Interviewer: How does a binder grip a surface where charged carboxylates sit right beside greasy side chains? That is the problem on the helices of this RelE family toxin from Desulfuromonadia, and the binder is a nanobody.

The target sequence is: MFELIVRPEAESELADAFDWYEDRVSGLGSDFLLNVDAAFHSILRNPRQFPVVHNNLRRTLIRRFPYQIFFLLEETRVVVLAVFHAKRNPRRWMKRGG

The starting nanobody is: QVQLQESGGGLVQAGGSLRLSCAASGRTDSINIMGWFRQAPGKEREFVAAVRLSGGRTYNADSVKGRFTISRDNAKNTVSLQMNSLKPEDTAVYYCAAGRLFDFDGKRMDYWGQGTQVTVSS

A model of the two together, with the target as the first chain:
């Protein structure tokens, strides 16, 4: 099975999104993180189901929330590079993909 | 590997105050949340307060808002919980916890202290 690595930048983006949703509706941040977990499990189960969108970066959507997860698939690891709102400028995550 | 050491628990009368401290040592660059959960006999562990180490955002359970204040010492990997206006319902073992992301259920906390007893007498 693949090891999951979440880069510090992506961790920060998850924390910021949690805070944003929790500030709007109590419990909504926790719901967001549950859907992030489901997306991570889906990636780990079959990372190749998600097509490459730029330079080896793959993308999936988070259910119920307008956020995307960008990751790299390595031989033994999945590396989550970014978690961005779907309407954010794509140049931000393209720089991370290397 | 992070070790958490709590201090400051004890016995206090209702209306009184206590200050809890938790010091983190070891690989502290692997944590970004520190906080407190509590467990009374026969009850599930519940969230009390937490602080994000980057940026200082705090989180408080509704049951303690206005009475408990979490803070961090910038010179150390230490957080403190100032507990004012204590009630008998606050009696519990208080656990320091640390991790990378916050959520209210504590399931994302990777490291836990051994706990310190707080007893509030009527």
């Amino acid at each position: 099975m693949f090891e999951l690595i979440v880069r510090p930048e992506a961790e920060s983006e998850l924390a910021d999104a949690f805070d944003w949703y929790e500030d709007r509706v109590s419990g909504l941040g926790s719901d967001f993180l549950l859907n992030v977990d489901a997306a991570f499990h889906s990636i780990l189960r079959n990372p190749r189901q998600f097509p490459v969108v730029h330079n080896n970066l793959r993308r999936t959507l988070i259910r119920r929330f307008p956020y995307q997860i960008f990751f790299l698939l390595e031989e033994t690891r999945v590396v989550v590079l970014a978690v961005f709102h779907a309407k954010r400028n794509p140049r931000r995550w393209m720089k991370r993909g290397g | 590997q992070v070790q958490l050491q709590e201090s400051g628990g004890g016995l206090v009368q209702a209306g009184g105050s206590l200050r809890l401290s938790c010091a983190a040592s070891g690989r502290t660059d692997s944590i970004n949340i520190m906080g407190w959960f509590r467990q009374a006999p026969g009850k599930e562990r519940e969230f009390v307060a937490a602080v994000r180490l980057s940026g200082g955002r705090t989180y408080n359970a509704d049951s303690v808002k206005g009475r408990f204040t979490i803070s961090r010492d910038n010179a150390k990997n230490t957080v403190s919980l100032q507990m004012n206006s204590l009630k008998p319902e606050d009696t519990a073992v208080y656990y320091c916890a640390a991790g990378r992301l916050f959520d209210f259920d504590g399931k994302r906390m990777d490291y836990w202290g051994q706990g310190t007893q707080v007893t509030v007498s009527s």

Designer: Acidic groups need polar partners, while hydrophobic patches need a close fit. None of these binders has been made or assayed, so every structure and outcome is computed. Numbering runs sequentially along each chain, without an antibody scheme.

At the start, the binder's CDR2 loop faces the target's Asp16, Asp19 and Asp23, while CDR3 reaches Leu14, Phe18, Leu33 and their neighbours. This design is the first reference, the best so far, against which a trial is judged.

Interviewer: Take the binder's CDR3 first. Does p.Asp103Ser sacrifice binding strength?

Designer: Yes, a great deal of predicted strength is sacrificed. Asp103 hydrogen-bonds to the target's Ser30 and rests against Leu33. Serine is shorter and uncharged, so it may not bridge that gap, but the variant has no reliable placement to inspect.

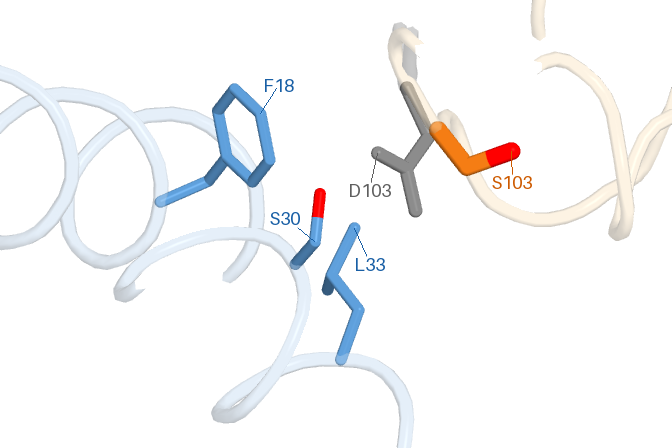
The p.Asp103Ser site near target Phe18, Ser30 and Leu33, with the old side chain gray, the new one orange and target residues blue. These views use one predicted model apiece and draw its polar contacts as dashes; the discussion ignores those that don't recur across predictions.

Interviewer: Assess whether p.Phe104Ser, next door, damages binding.

Designer: It does; predicted binding suffers badly. The Phe104 ring lies against the target's Phe18 and Glu22. A small hydroxyl side chain offers little to cover an aromatic surface, which may be why no convincing complex emerges.

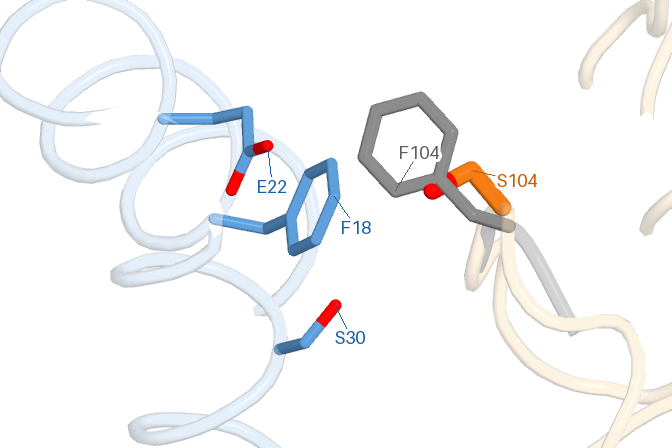
The p.Phe104Ser site with target Phe18, Glu22 and Ser30.

Interviewer: In which direction do p.Arg57Val and p.Phe102Pro together shift affinity?

Designer: Downward; predicted affinity drops steeply, and the binding mode becomes uncertain. Arg57 in CDR2 forms salt bridges with the target's Asp19 and Asp23, which valine cannot do. Proline removes a CDR3 ring that meets target Phe18, and it constrains the backbone. Either mutation could be responsible.

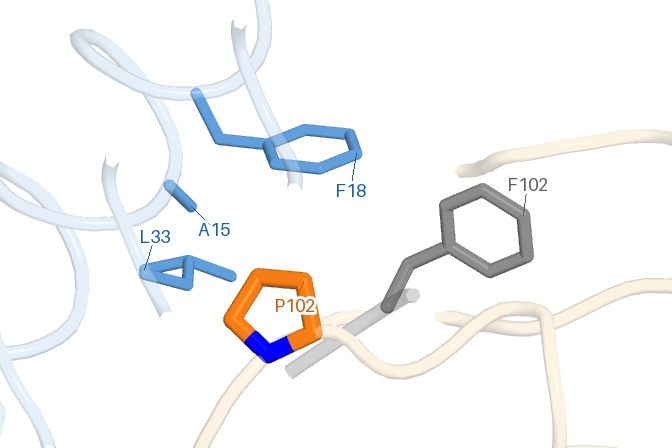
The p.Phe102Pro site with target Ala15, Phe18 and Leu33.

Interviewer: Is the p.Phe104Leu variant a stronger binder than the reference?

Designer: No, it is predicted to be much weaker. Leu104 still touches the target's Glu22 but loses Phe18, and binder Arg100 no longer rests against target Glu11. Taken with serine, this suggests that the position needs the reach and flat face of a ring, beyond simple hydrophobicity.

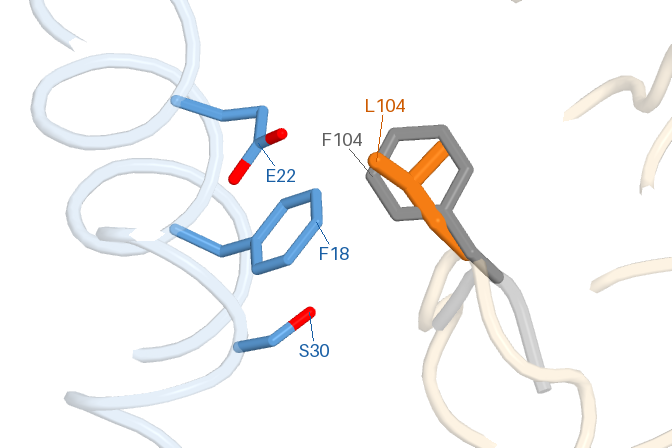
The p.Phe104Leu site with target Phe18, Glu22 and Ser30.

Interviewer: Does pairing p.Arg57Gln with p.Asp103Glu impair binding?

Designer: Yes, predicted binding is severely impaired, with no dependable pose. Glutamine is polar but has no charge to offer the target's Asp19 and Asp23. Glutamate keeps the charge at 103, yet its extra carbon could misplace the hydrogen bond to target Ser30. Their effects can't be separated.

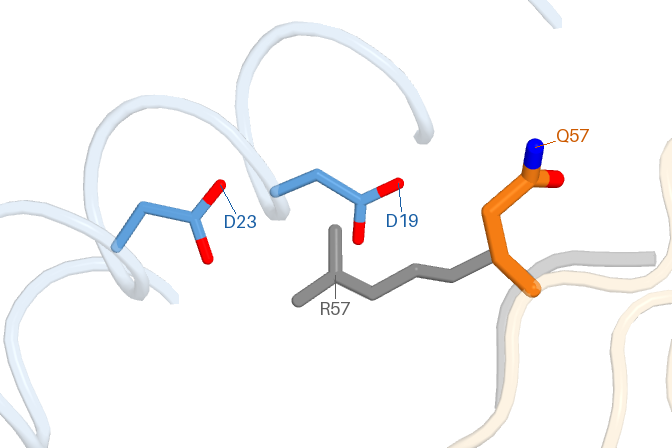
The p.Arg57Gln site with target Asp19 and Asp23, the variant laid onto the earlier design's pose.

Interviewer: Do p.Arg57Ile and p.Phe104Met leave affinity intact?

Designer: No, computed affinity falls sharply, and the binder cannot be placed with confidence. Isoleucine puts hydrocarbon where arginine pairs with the target's aspartates, and methionine puts a flexible chain where a ring meets target Phe18. Both are plausible losses, though Arg57 has changed only alongside other mutations.

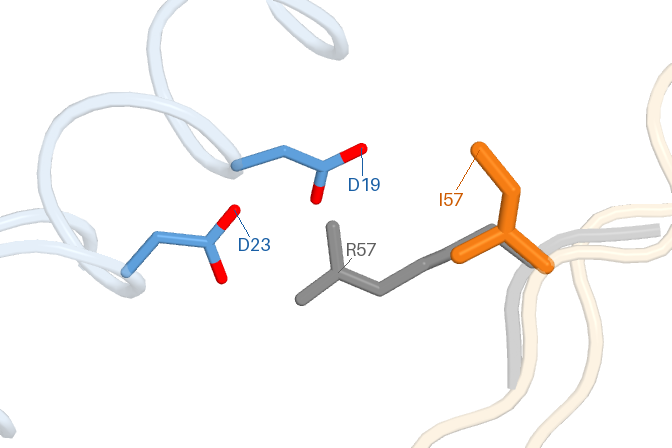
The p.Arg57Ile site with target Asp19 and Asp23, the variant laid onto the earlier design's pose.

Interviewer: Does p.Arg52His, in CDR2, sacrifice binding strength?

Designer: No, predicted strength improves, and this becomes the reference. Arg52 touches the target's Ala15 and forms salt bridges with Asp16 and Asp19. His52 keeps Ala15 but lies against Glu11 and hydrogen-bonds to it.

The pose shifts too. Binder Asn32 in CDR1 gains hydrogen bonds to target Glu11 and the Val6 backbone, while Arg57 gives up target Asp23 and Arg100 leaves Glu11. My inference is that a ring here allows a better overall seating, worth more than the lost charge pairs.

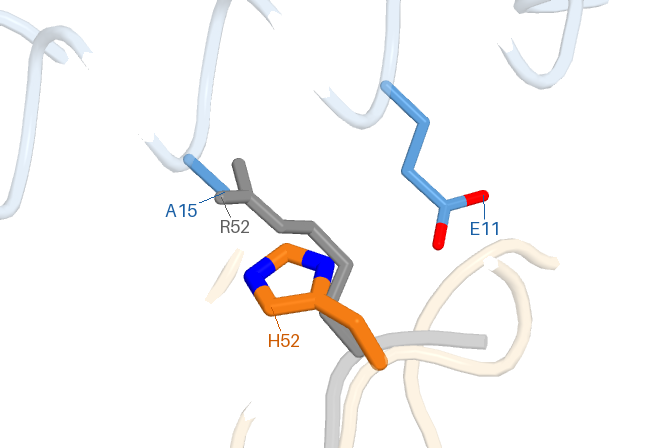
The p.Arg52His site with target Glu11 and Ala15, the old binder laid onto the new pose.

Interviewer: Assess whether p.Ser54Ile with p.Arg108Asn damages binding.

Designer: It does; modelled binding suffers heavily, and no trustworthy pose remains. In the reference, Ser54 of CDR2 touches the target's Pro8 and hydrogen-bonds to Glu11 through both backbone and side chain. Bulky isoleucine may crowd that spot. Asparagine shortens the CDR3 side chain that lies against target Asp37, so the blame could fall on either.

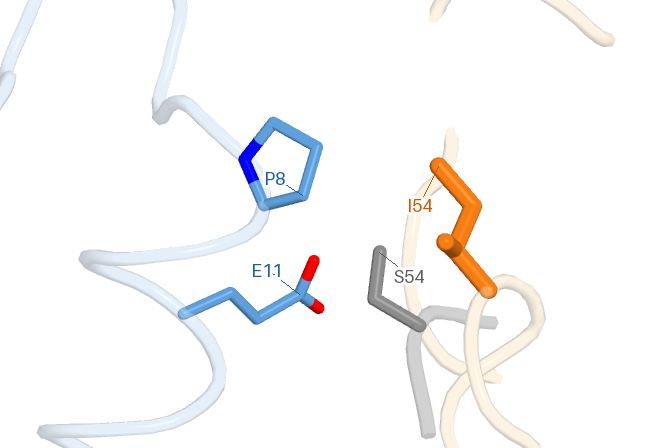
The p.Ser54Ile site with target Pro8 and Glu11.

Interviewer: Which way do p.Leu101Trp and p.Phe102Val move affinity?

Designer: Downward, and far, in the prediction. Leu101 in CDR3 now nestles against the target's Val36, Asp37 and Phe40, where tryptophan may be too large. Valine meanwhile removes the ring that meets target Phe18. Without a credible complex, both explanations stay tentative.

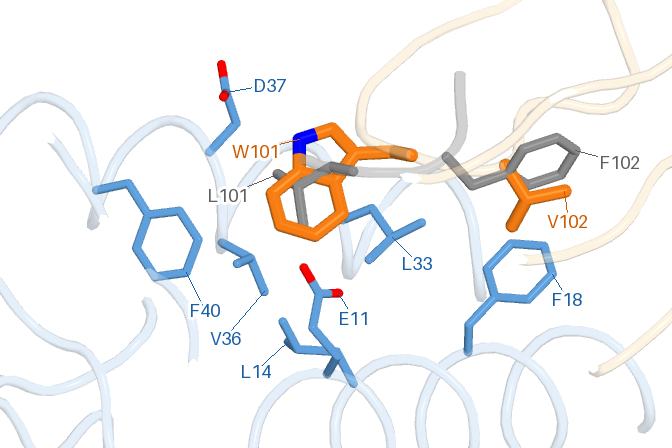
The p.Leu101Trp and p.Phe102Val sites with target Glu11, Leu14, Phe18, Leu33, Val36, Asp37 and Phe40.

Interviewer: Is the CDR1 variant p.Asp29Trp a stronger binder than the reference?

Designer: No, it is expected to be far weaker, and its position on the target is unresolved. Asp29 only grazes the target's Ile5 and Arg77, so the contacts don't explain a loss this large. Tryptophan might disturb the loop's shape.

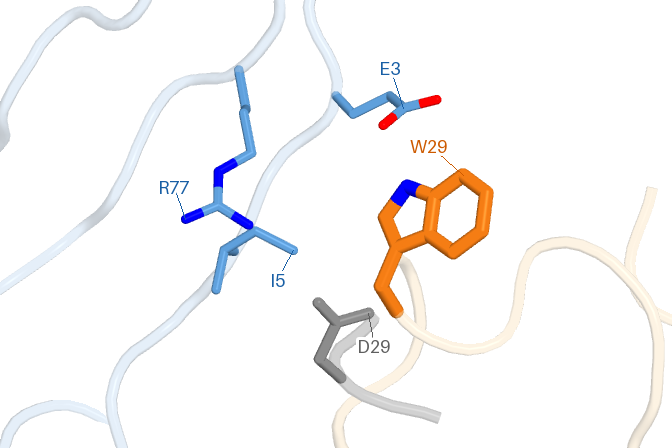
The p.Asp29Trp site with target Glu3, Ile5 and Arg77.

Interviewer: Does p.Leu101Ile impair binding?

Designer: Yes, predicted binding is greatly impaired. Ile101 leaves the target's Val36, Asp37 and Phe40 for Val6, Glu11 and Leu14. Binder Asn32 and the Ser54 backbone lose their hydrogen bonds to target Glu11, and His52 loses Ala15. Isoleucine is the same size as leucine but branches nearer the backbone, so shape appears to matter for how the other loops sit.

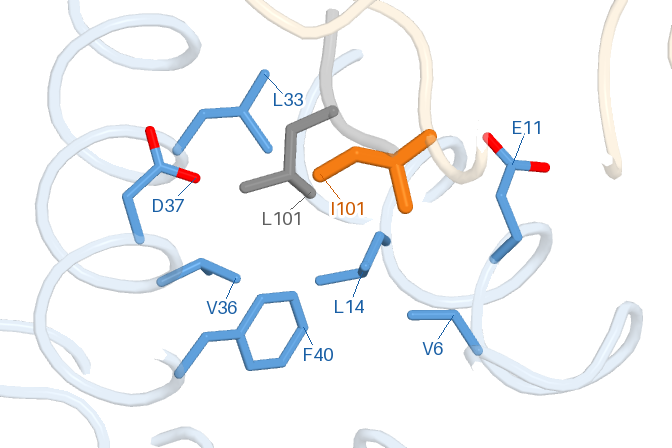
The p.Leu101Ile site with target Val6, Glu11, Leu14, Leu33, Val36, Asp37 and Phe40.

Interviewer: Do p.Arg100Leu and p.Leu101Met leave affinity intact?

Designer: No, predicted affinity drops a long way. Arg100 lies along the target's strand at Leu4, whereas Leu100 only brushes Leu4 and Val6. Met101 keeps target Val36 and Phe40, trading Asp37 for Leu14. Binder Asp103 gains a hydrogen bond to target Ser30, but Asn32 loses its bonds to Val6 and Glu11, and the Ser54 backbone lets go of Glu11. This trial alone can't apportion the loss.

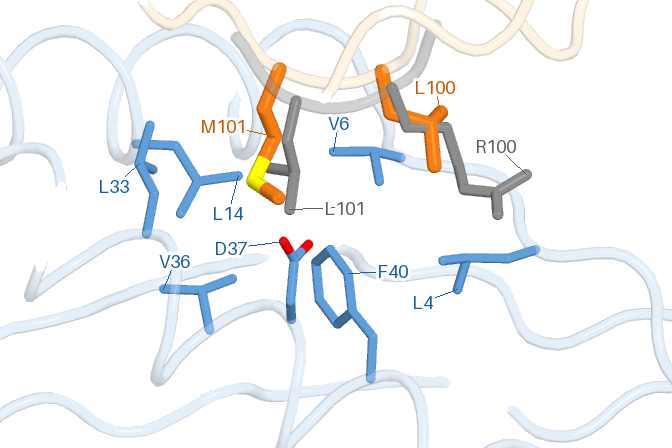
The p.Arg100Leu and p.Leu101Met sites with target Leu4, Val6, Leu14, Leu33, Val36, Asp37 and Phe40.

Interviewer: Does p.Phe102Tyr sacrifice binding strength?

Designer: Yes, much of the computed strength is lost. Phe102 sits against the target's Phe18, while Tyr102 only skims Phe18 and Leu33. Binder Asn32 and the Ser54 backbone again lose their bonds to target Glu11. The added hydroxyl probably fits poorly in this nonpolar spot and displaces the binder.

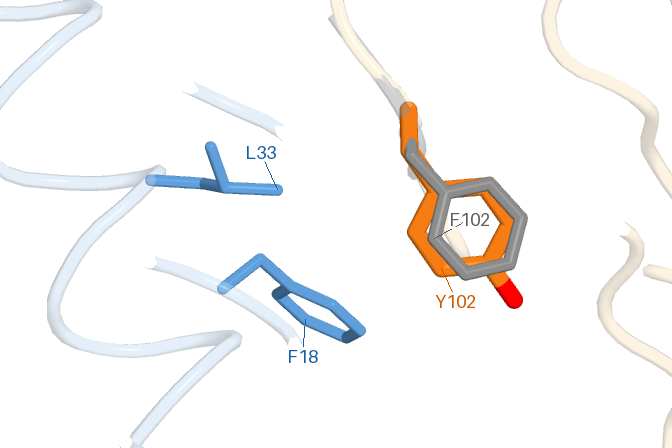
The p.Phe102Tyr site with target Phe18 and Leu33.

Interviewer: Assess whether p.Leu53Ile combined with p.Phe102Tyr damages binding.

Designer: It does; predicted binding is far poorer, with no settled pose. Leu53 in CDR2 hydrogen-bonds to the target's Glu11 through its backbone, which isoleucine could do in principle. Tyr102 is already costly alone, so we learn only that Ile53 doesn't rescue it.

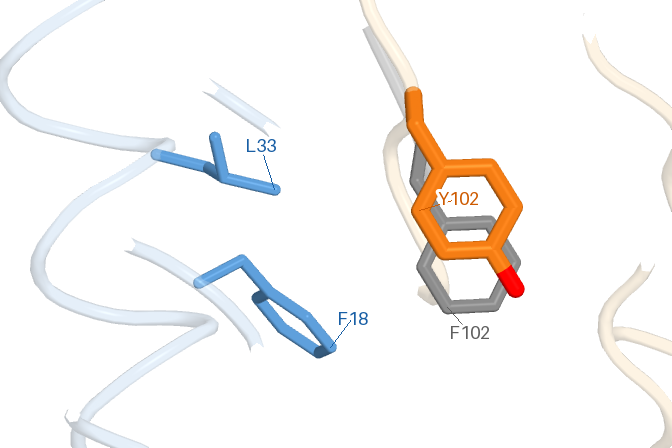
The p.Phe102Tyr site in this paired variant, with target Phe18 and Leu33.

Interviewer: In which direction does p.Leu101Met alone shift affinity?

Designer: Downward; affinity likely drops a great deal. Met101 touches the target's Leu14 in place of Val36, Asp37 and Phe40. As with isoleucine, binder Asn32 and the Ser54 backbone lose their bonds to target Glu11, and His52 loses Ala15. Methionine therefore hurts even without Leu100, and leucine's particular shape seems to hold this pose.

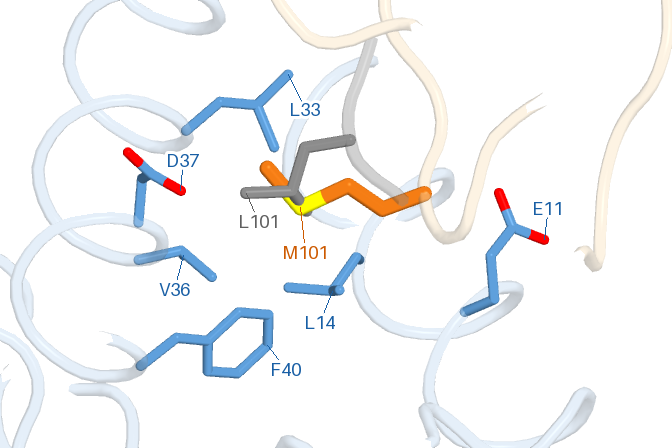
The p.Leu101Met site with target Glu11, Leu14, Leu33, Val36, Asp37 and Phe40.

Interviewer: Is the variant with p.Ser54Gly and p.Phe104Tyr a stronger binder than the reference?

Designer: Yes, it is predicted to be stronger, and both mutations carry forward in the new reference. Gly54 gives up the target's Pro8 and the side-chain bond to Glu11 but keeps the backbone bond, and binder Gly55 adds its own. Tyr104 keeps a ring against target Phe18. In CDR1, Arg27 and Asp29 gain contact with target Glu3 and Ile5, respectively.

In exchange, His52 loses its hydrogen bond to target Glu11, Tyr59 leaves Phe18, and Leu101 leaves Asp37. Glycine may let the backbone wrap the Glu11 carboxylate better, but neither mutation can be credited alone.

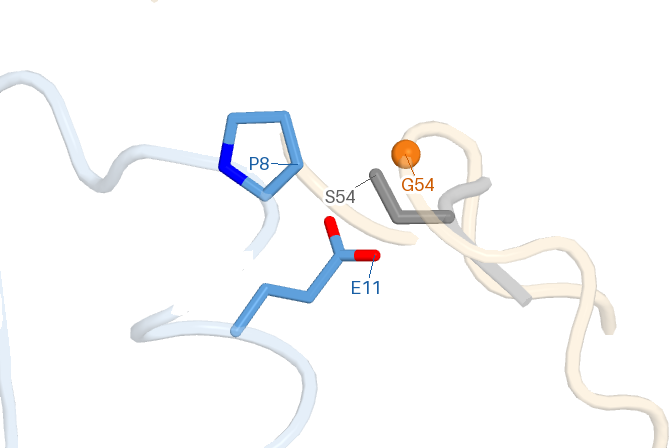
The p.Ser54Gly site with target Pro8 and Glu11.

Interviewer: Do p.Leu53Pro and p.Tyr59Phe, both in CDR2, impair binding?

Designer: Yes, modelled binding is badly impaired, and the pose becomes unreliable. Leu53 now makes only glancing contact with the target's Glu11, but proline could distort the turn beside it. Phenylalanine lacks the hydroxyl with which Tyr59 hydrogen-bonds to target Asp19. Either might account for the loss.

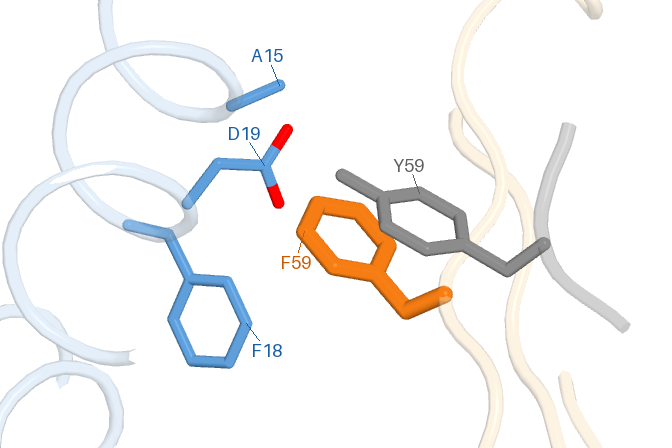
The p.Tyr59Phe site with target Ala15, Phe18 and Asp19.

Interviewer: Does p.Tyr59Trp leave affinity intact?

Designer: No, predicted affinity drops sharply, without a believable complex. Tyr59 both leans on the target's Asp19 and hydrogen-bonds to it. Tryptophan can donate a hydrogen bond too, but from a different point on a larger ring, so the tyrosine's geometry is probably what suits this site.

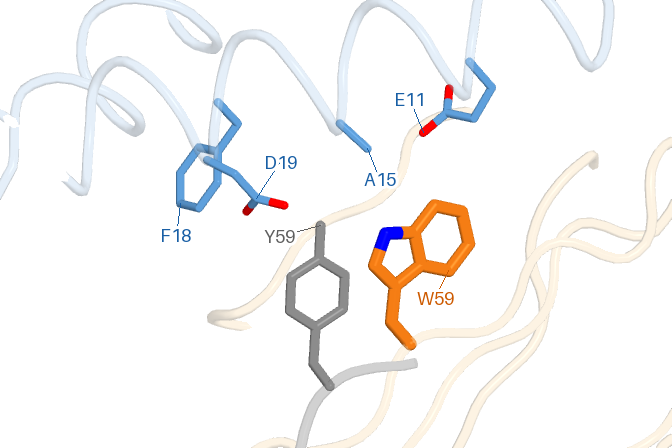
The p.Tyr59Trp site with target Glu11, Ala15, Phe18 and Asp19.

Interviewer: Do p.His52Tyr and p.Arg108Phe sacrifice binding strength?

Designer: No, predicted strength improves, and both enter the reference. Tyr52 keeps a ring against the target's Glu11 and Ala15. Phe108 gives up arginine's salt bridge with target Asp37 but lies across Leu33, Leu34 and Asp37. Binder Lys107 gains a hydrogen bond to target Ser30 and contact with Leu34, while Asp103 leaves Leu33. Covering those leucines may outweigh the charge pair, although Tyr52 could also supply the gain.

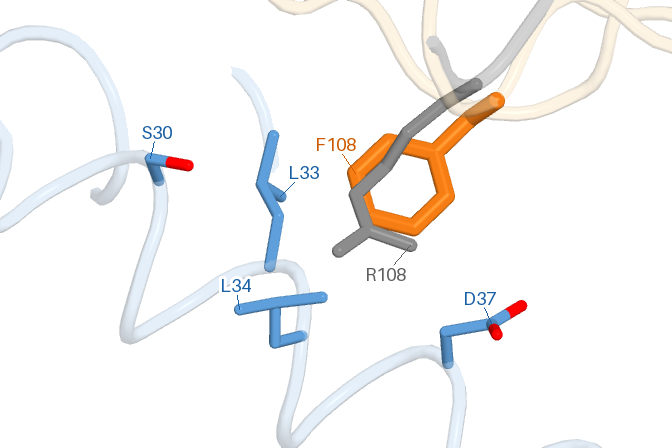
The p.Arg108Phe site with target Ser30, Leu33, Leu34 and Asp37.

Interviewer: Which design is the best overall?

Designer: That last reference, which differs from the start by p.Arg52Tyr, p.Ser54Gly, p.Phe104Tyr and p.Arg108Phe. It is predicted to bind far better than the starting nanobody, with a confidently modelled interface.

Its sequence is: QVQLQESGGGLVQAGGSLRLSCAASGRTDSINIMGWFRQAPGKEREFVAAVYLGGGRTYNADSVKGRFTISRDNAKNTVSLQMNSLKPEDTAVYYCAAGRLFDYDGKFMDYWGQGTQVTVSS

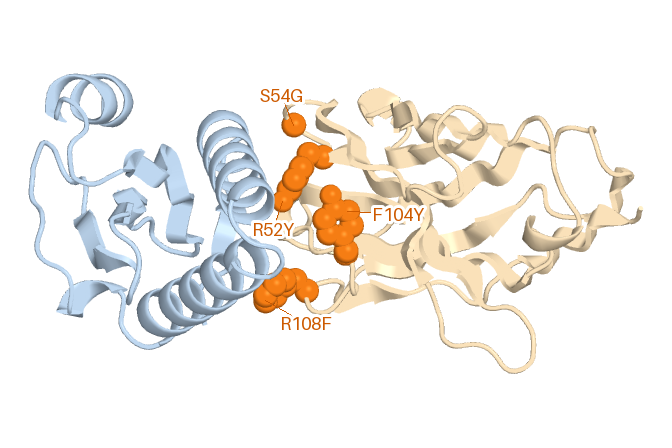
The whole final complex, with the target pale blue, the binder pale orange and side chains that differ from the start as orange spheres.

Interviewer: What does this target want from a binder?

Designer: On the hydrophobic patch, the predictions favor closely matched shapes: leucine at binder position 101 against target Leu33, Val36 and Phe40, and phenylalanine at 102 with an aromatic ring at 104 against Phe18. Phe108 over target Leu33 and Leu34 also fits, though its evidence comes from a paired mutation.

On the polar side, they favor surrounding target Glu11 with a ring at binder position 52 and hydrogen bonds from Asn32 and the backbone of Gly54 and Gly55. They also favor keeping Tyr59 for target Asp19, Asp103 for Ser30 and, less certainly, Arg57 for Asp16 and Asp19. Binder Arg27, Asp29 and Arg100 extend the interface onto the target's strand.

They argue against isoleucine or methionine at 101, tyrosine at 102, serine at 103, serine or leucine at 104, and tryptophan at 29 or 59. A mutation that looks conservative can be costly here, while a salt bridge can be given up when the loops fit better as a whole.